# Designing an antibody Fv against a bacterial polyketide cyclase

The target is a polyketide cyclase from a Bacteroidota bacterium, possibly a single domain of it: MKKDINQKWFFDHTPDKVWDYLTDPKLIAEWLMESDFQPVVGHEFKFTGSGDNCIYDGIAYCKVLDVDPFKHVSYSWRTGPGNGVITVHSVVSWTLTAKDNGTELELSHTGFTDIKDADAHREGWTQLGERFVNRLNEVYQNETTNT

The starting binder is an antibody Fv: VH: DVQLQESGPSLVKPSQTLSLTCSVTGDSISSDFWSWIRKFPGNRLEYMGFVSNDGSTYYNPSLKSRISITRDTSKNQYYLDLNSVTTEDTATYYCANASLEYWGQGTLVTVSA VL: DIVLTQSPATLSVTPGNSVSLSCRASQSVTPYLHWYQQKSHESPRLLIKYISHLESGIPSRFSGSGSGTDFTLSINSVETEDFGMYFCQQSKERPLTFGGGTKLEIK

Computed backbone of the complex, before any changes:
Amino acid sequence: MKKDINQKWFFDHTPDKVWDYLTDPKLIAEWLMESDFQPVVGHEFKFTGSGDNCIYDGIAYCKVLDVDPFKHVSYSWRTGPGNGVITVHSVVSWTLTAKDNGTELELSHTGFTDIKDADAHREGWTQLGERFVNRLNEVYQNETTNT
Amino acid sequence: DVQLQESGPSLVKPSQTLSLTCSVTGDSISSDFWSWIRKFPGNRLEYMGFVSNDGSTYYNPSLKSRISITRDTSKNQYYLDLNSVTTEDTATYYCANASLEYWGQGTLVTVSA
Amino acid sequence: DIVLTQSPATLSVTPGNSVSLSCRASQSVTPYLHWYQQKSHESPRLLIKYISHLESGIPSRFSGSGSGTDFTLSINSVETEDFGMYFCQQSKERPLTFGGGTKLEIK
Repeated sequence: MKKDINQKWFFDHTPDKVWDYLTDPKLIAEWLMESDFQPVVGHEFKFTGSGDNCIYDGIAYCKVLDVDPFKHVSYSWRTGPGNGVITVHSVVSWTLTAKDNGTELELSHTGFTDIKDADAHREGWTQLGERFVNRLNEVYQNETTNT
Repeated sequence: DVQLQESGPSLVKPSQTLSLTCSVTGDSISSDFWSWIRKFPGNRLEYMGFVSNDGSTYYNPSLKSRISITRDTSKNQYYLDLNSVTTEDTATYYCANASLEYWGQGTLVTVSA
Repeated sequence: DIVLTQSPATLSVTPGNSVSLSCRASQSVTPYLHWYQQKSHESPRLLIKYISHLESGIPSRFSGSGSGTDFTLSINSVETEDFGMYFCQQSKERPLTFGGGTKLEIK
């Protein structure tokens, strides 16, 4: 049983566009969660959503750990039952690779000590990946028809 | 209150491996990425690389074949190994966190025959 | 590698006067430009990150500005504890690189 999560997604969009959906809070909120993210190493921020998802109280407490613009971003992903208690410590990493007229996006989510936490997050990322791909396709489709 | 402290030999002979330890207190090394930086005589600073929360690494290409950065989460320490040193590797070596906000005091390593 | 060129190499100032330190990059690094201070026998101290954001605990007499390839660290009314080396650093591209430094010394 694997405690690490590794997923790959493919977009017919440039790395610049995919990067915007990883680093602009308004665009992140369209597929992932509300946040006060900034691509600034050391910046502390939160992802917030409903309390009935895989992140217990609906909050992931994060700190940006690495930024290689248009290529990579990593942040800590700390969750718990609420009231500031943290019981799950992990790291989310996004890597972008240009592939002919598109982008390969790799998710790595590591640091889980309990397979149950890893499995819950893996299931969530699978659903979010589908939303991400669909949302980006909708944006491009609208831009093409409005020319 | 994060604190970092370098330790290791102050003198290394040419062709040997320079090995340093960074001890971290006030935070778990699993919660951040951890870097090595060196300052040469003449005040030139060089970023050497980092080790991530899961042990993956980035190395400055100028050092790629000679450098290794590892960690031991049970001791809350991370390490620098620099192989095949020459007198040009004489420098003050610093450990630091990912944002380069917290630095150790630095340790001077002299490479001399 | 992105080269950062700092000028002047040495700047002599009487305490109470204001100074500006220059950092020029070989290509655009906005907003990934940071400033450090290093006093004798001390480690580098982060002053300003991302051009103009003062690090916690840094006096307001320090400020940063610039864009593209040209950046400035300003010290309003220099104090005696401000003497030492100042380095710029970029994080736009790997490897991360530092400037050669400016020595701020008493006139």

The site combines strand residues of the target (Lys63, Leu65, Asp66, Val67, Asp68, Ser74 and Val91) with loop residues (Gln38 to Val41, Pro69 and Phe70). Binder residues are labelled HC for heavy chain or LC for light chain, and unlabelled residues belong to the target. Numbering runs sequentially along each chain and follows no antibody scheme. All structures and binding effects here are model predictions, and none is an experimental finding.

In the starting complex, HC Asp32 forms a salt bridge with Lys63, and LC Arg94 pairs with Asp66 and Asp68. HC Phe33 lies across Leu65, Asp66 and Ser74, while HC Phe50 also meets Asp66. HC Asn53 touches Val91 and hydrogen-bonds to Thr110. On the target's loops, HC Ser99 sits against Val41, LC Tyr50 against Val40 and LC Tyr32 against Pro69.

Each candidate is compared with the baseline, meaning the best design up to that point.

## CDR-L1, CDR-H2 and CDR-L2

Computed against the starting baseline, LC Pro31Met is strongly negative for binding. The proline, in CDR-L1, has no steady contact with the target, and the methionine candidate cannot be placed on the target with confidence. No lost contact accounts for this. Proline restricts the backbone, so replacing it might loosen the loop that carries LC Tyr32, but that is conjecture. The proline stays.

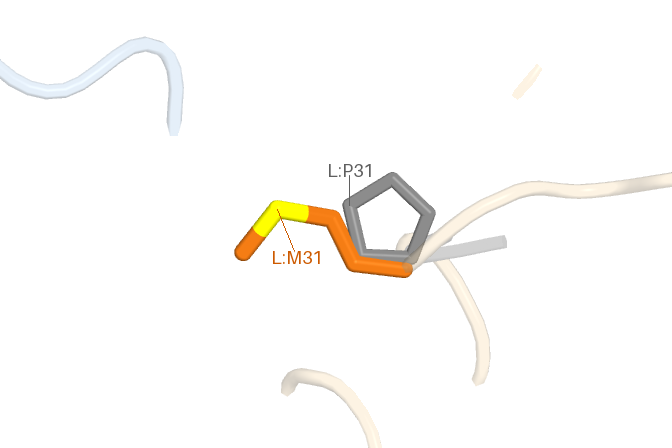
LC Pro31Met laid onto the earlier pose, with the old side chain gray, the new one orange and no target residue (blue in these close-ups) near enough to draw. The close-ups each come from a single predicted structure, whose polar contacts are dashed; only those that persist from model to model count as bonds in the text.

What HC Phe50Tyr does to predicted binding is reduce it sharply. This CDR-H2 phenylalanine rests against Asp66, and with tyrosine there is no reliable pose. The only addition is a hydroxyl, which could in principle bond to a carboxylate. It may instead lack room, or be buried without a suitably placed partner. The baseline is unchanged.

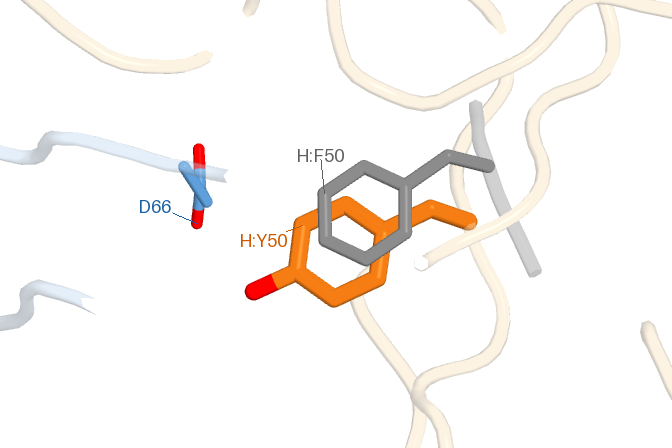
HC Phe50Tyr beside target Asp66.

Computation places LC His53Met above the baseline. Neither histidine nor methionine makes a steady target contact from this CDR-L2 position, so the contacts do not explain the gain. A flexible, nonpolar side chain may act indirectly, perhaps on the loop that presents LC Tyr50. The mutation is carried forward.

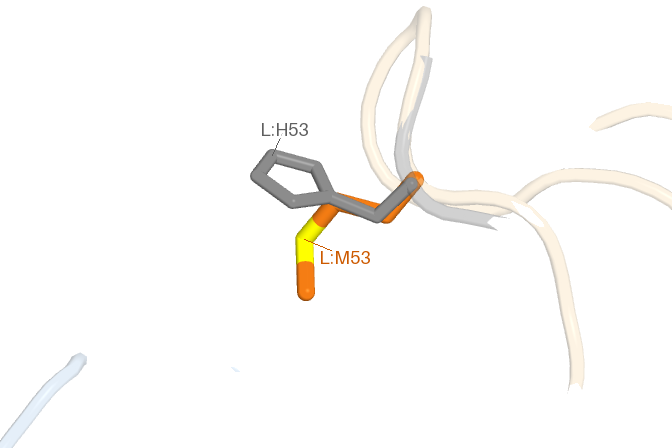
LC His53Met, with no target residue close enough to be drawn.

## The CDR3 loops and the stretch from Leu65 to Phe70

Against the new baseline, HC Ala98Tyr is computed to be very unfavorable for binding. The alanine, in CDR-H3, only grazes Val41 and Leu65, and the tyrosine candidate yields no dependable complex. Such light contact suggests spare room, but a long, rigid phenol may need more than is available. Alanine is retained.

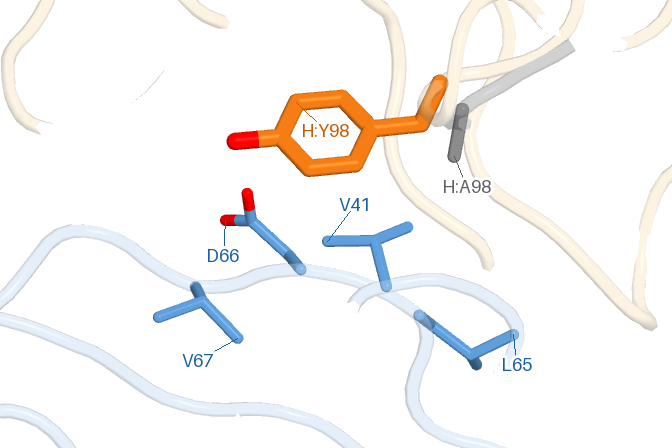
HC Ala98Tyr overlaid on the earlier pose, near target Val41, Leu65, Asp66 and Val67.

The predicted effect of LC Lys92Met is to improve binding. Lysine at this CDR-L3 position brushes Asp68, Pro69 and Phe70, with no salt bridge to the aspartate. Methionine settles against Pro69 and Phe70. It has a similar reach without the charged tip, which probably suits those nonpolar rings better. LC Met92 joins LC Met53 in the baseline.

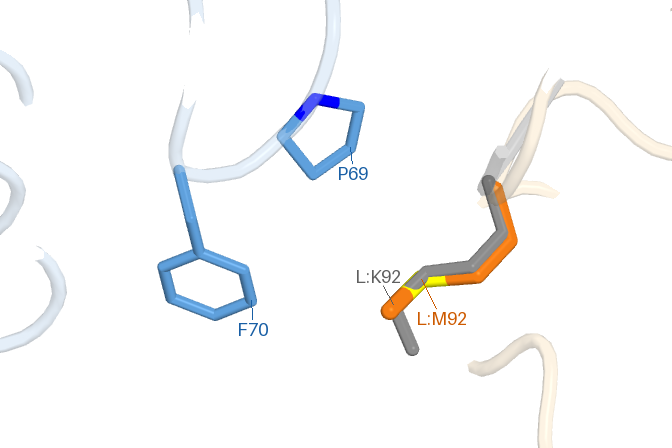
LC Lys92Met with target Pro69 and Phe70.

Modelling puts LC Arg94Glu far below the baseline. The arginine, also in CDR-L3, forms salt bridges with Asp66 and Asp68 and lies against the latter. With glutamate, the binder has no trustworthy placement. The likely reason is electrostatic, since the mutation removes the partner of these carboxylates and brings another negative charge toward them. It is discarded.

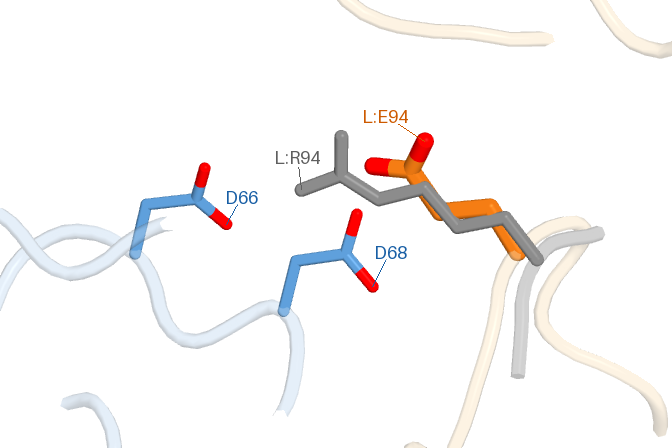
LC Arg94Glu superimposed on the earlier pose, facing target Asp66 and Asp68.

HC Ser99Thr computes as strongly negative for binding. This CDR-H3 serine sits against Val41, and the threonine candidate has no well-defined pose. Threonine keeps the hydroxyl but adds a methyl branch next to the backbone, which may crowd a close fit or alter the loop's shape. Serine remains.

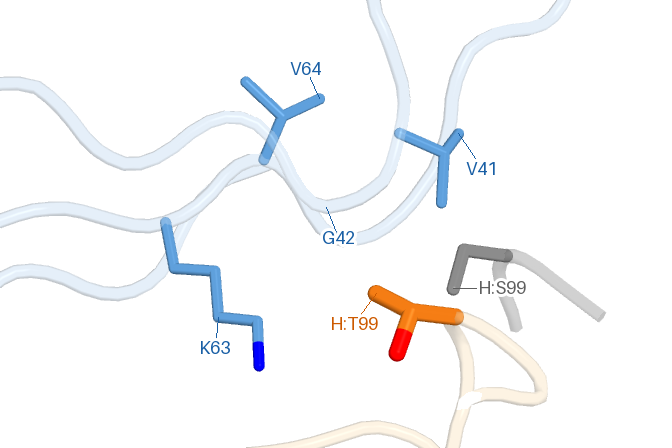
HC Ser99Thr among target Val41, Gly42, Lys63 and Val64.

What LC Arg94Ser does to modelled binding is weaken it greatly. Serine is too short and lacks the charge to reproduce the salt bridges to Asp66 and Asp68, and again no convincing complex emerges. Because serine is neutral, repulsion alone cannot explain both results at this position. The arginine's own charge and reach appear to matter, and it is kept.

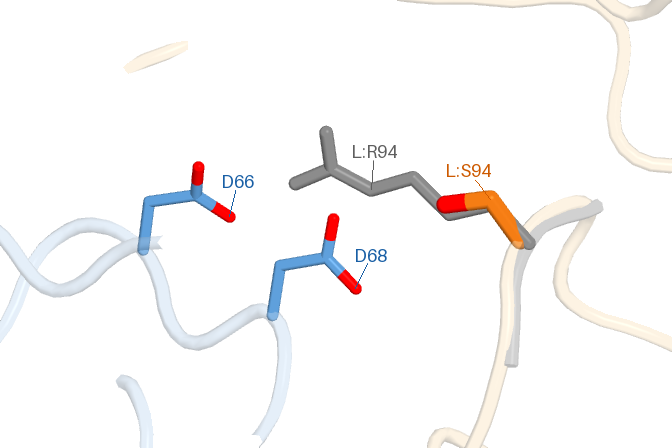
LC Arg94Ser laid onto the earlier pose, with target Asp66 and Asp68.

## Around Val40, Val41 and Val91

The prediction for LC Tyr50Asp falls far below the baseline. The CDR-L2 tyrosine covers Val40 and hydrogen-bonds to the backbone of Val41, whereas the aspartate candidate cannot be positioned reliably. Aspartate probably fails to reach the backbone partner, and it offers a charge where the valine had an aromatic ring. The mutation is dropped.

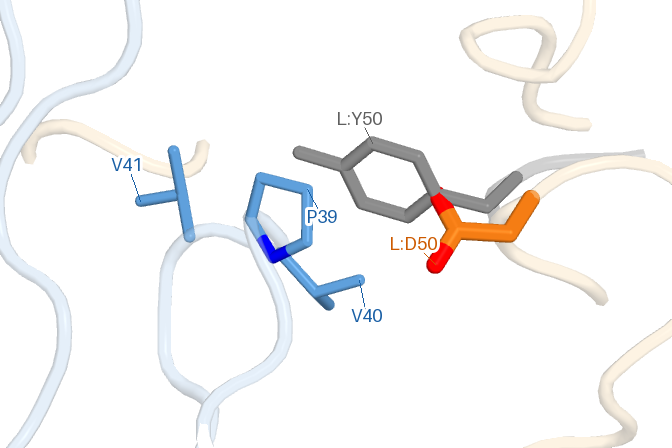
LC Tyr50Asp overlaid on the earlier pose, beside target Pro39, Val40 and Val41.

Computed against the same baseline, HC Asn53Met is a large loss for binding. In this baseline the CDR-H2 asparagine touches Val91. Methionine keeps that contact and extends to Leu65, so the contacts look favorable and leave the result unexplained. Additional hydrophobic contact does not guarantee a better prediction. Asparagine stays.

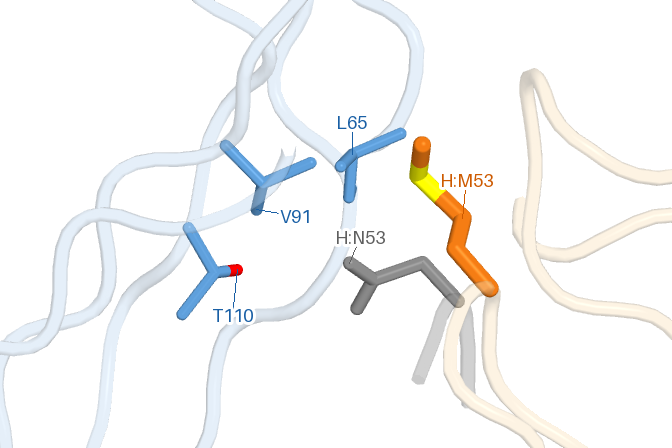
HC Asn53Met with target Leu65, Val91 and Thr110.

HC Ala98Asp is expected to reduce binding severely. The alanine's slight contact with Val41 and Leu65 gives way to a candidate with no credible pose. Aspartate is much smaller than tyrosine, so bulk is a less likely cause here. Its carboxylate would sit between nonpolar side chains and near Asp66, plausibly paying for both lost water and charge repulsion. The baseline holds.

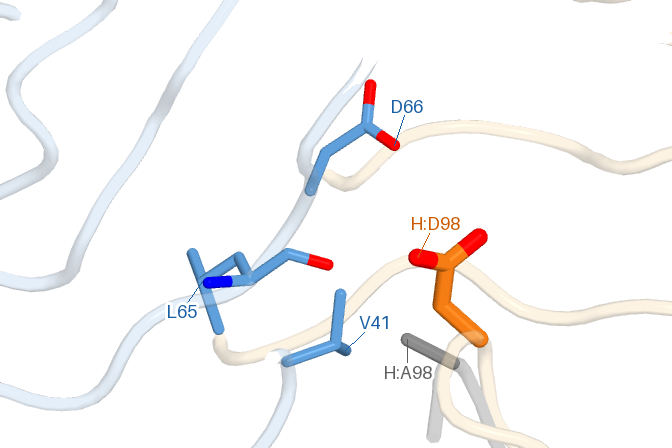
HC Ala98Asp superimposed on the earlier pose, near target Val41, Leu65 and Asp66.

Modelling ranks LC Tyr50Phe far beneath the baseline. Phenylalanine keeps a ring that could cover Val40 but lacks the hydroxyl, and its placement on the target is uncertain. Read alongside the aspartate result, this suggests that the position needs a hydrogen-bonding group held at tyrosine's full length, within reach of the Val41 backbone. Tyrosine is retained.

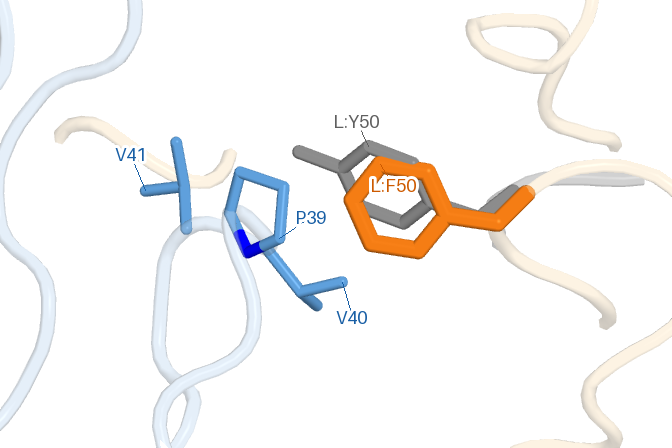
LC Tyr50Phe laid onto the earlier pose, with target Pro39, Val40 and Val41.

## CDR-L1 and CDR-H3

LC Pro31Met, now made on the baseline carrying LC Met53 and LC Met92, computes as essentially flat for binding. The proline still has no steady contact, while methionine reaches Pro39 without a clear benefit. The same mutation was strongly unfavorable in the starting design, so proline is not a fixed requirement. The rest of the interface may now tolerate the change, though neither earlier mutation can be singled out as the cause. It is not adopted.

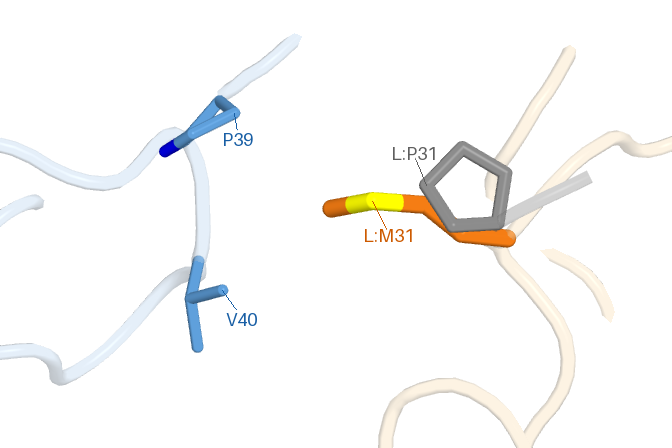
LC Pro31Met next to target Pro39 and Val40.

What HC Ala98His does to predicted binding is improve it. Where alanine only grazes Val41 and Leu65, histidine presses against Val41 and Asp66 and hydrogen-bonds to Asp66. Its ring is shorter than tyrosine's side chain and, unlike a carboxylate, can donate a hydrogen bond. That combination of size and chemistry plausibly explains all three results at this position. The gain comes despite HC Asn53 losing its contact with Val91, and the mutation is kept.

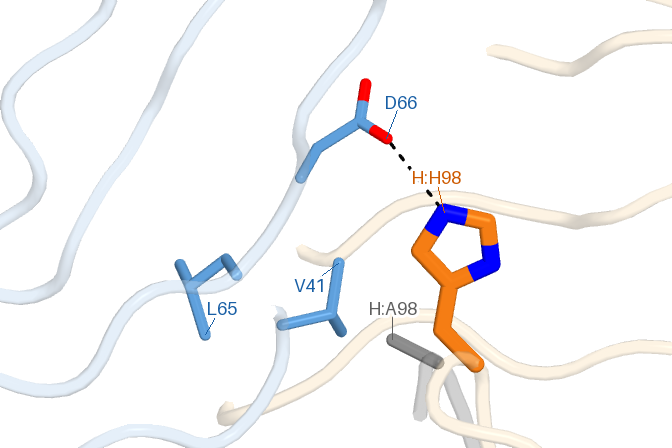
HC Ala98His with target Val41, Leu65 and Asp66.

## The interface as a whole

The best design carries LC His53Met, LC Lys92Met and HC Ala98His. Its predicted binding is far better than that of the starting Fv, and its interface is modelled with confidence.

Its sequence is: VH: DVQLQESGPSLVKPSQTLSLTCSVTGDSISSDFWSWIRKFPGNRLEYMGFVSNDGSTYYNPSLKSRISITRDTSKNQYYLDLNSVTTEDTATYYCANHSLEYWGQGTLVTVSA VL: DIVLTQSPATLSVTPGNSVSLSCRASQSVTPYLHWYQQKSHESPRLLIKYISMLESGIPSRFSGSGSGTDFTLSINSVETEDFGMYFCQQSMERPLTFGGGTKLEIK

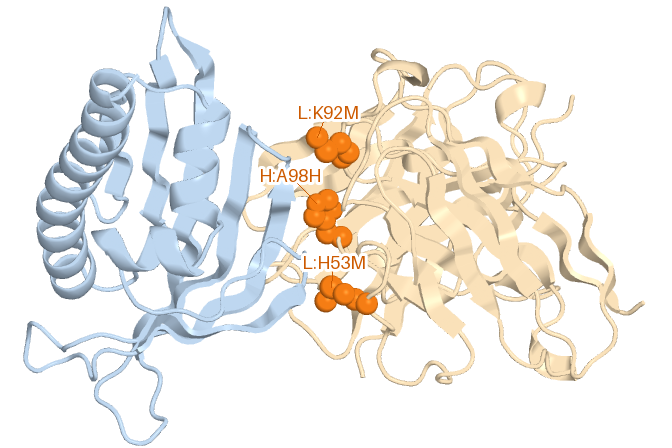
The final complex, with the target pale blue, the binder pale orange and the side chains that differ from the start as orange spheres.

The predictions favor a binder that answers the target's acidic pair, with arginine at LC 94 bridging Asp66 and Asp68 and histidine at HC 98 bonding to Asp66. On the target's loops, they favor tyrosine at LC 50 for Val40 and the Val41 backbone, a small serine at HC 99 against Val41, and nonpolar methionine at LC 92 against Pro69 and Phe70. Methionine at LC 53 also helps, with no steady contact to explain why. HC Asp32 on Lys63, HC Phe33 on Leu65 and Asp66, and LC Tyr32 on Pro69 complete the modelled interface, although no candidate tests them.

The predictions disfavor acidic side chains at LC 94, HC 98 and LC 50, along with serine at LC 94, tyrosine at HC 98 and methionine at HC 53. They also warn against seemingly conservative changes: adding a hydroxyl at HC 50, removing one at LC 50 or adding a methyl at HC 99 each brings a large computed loss.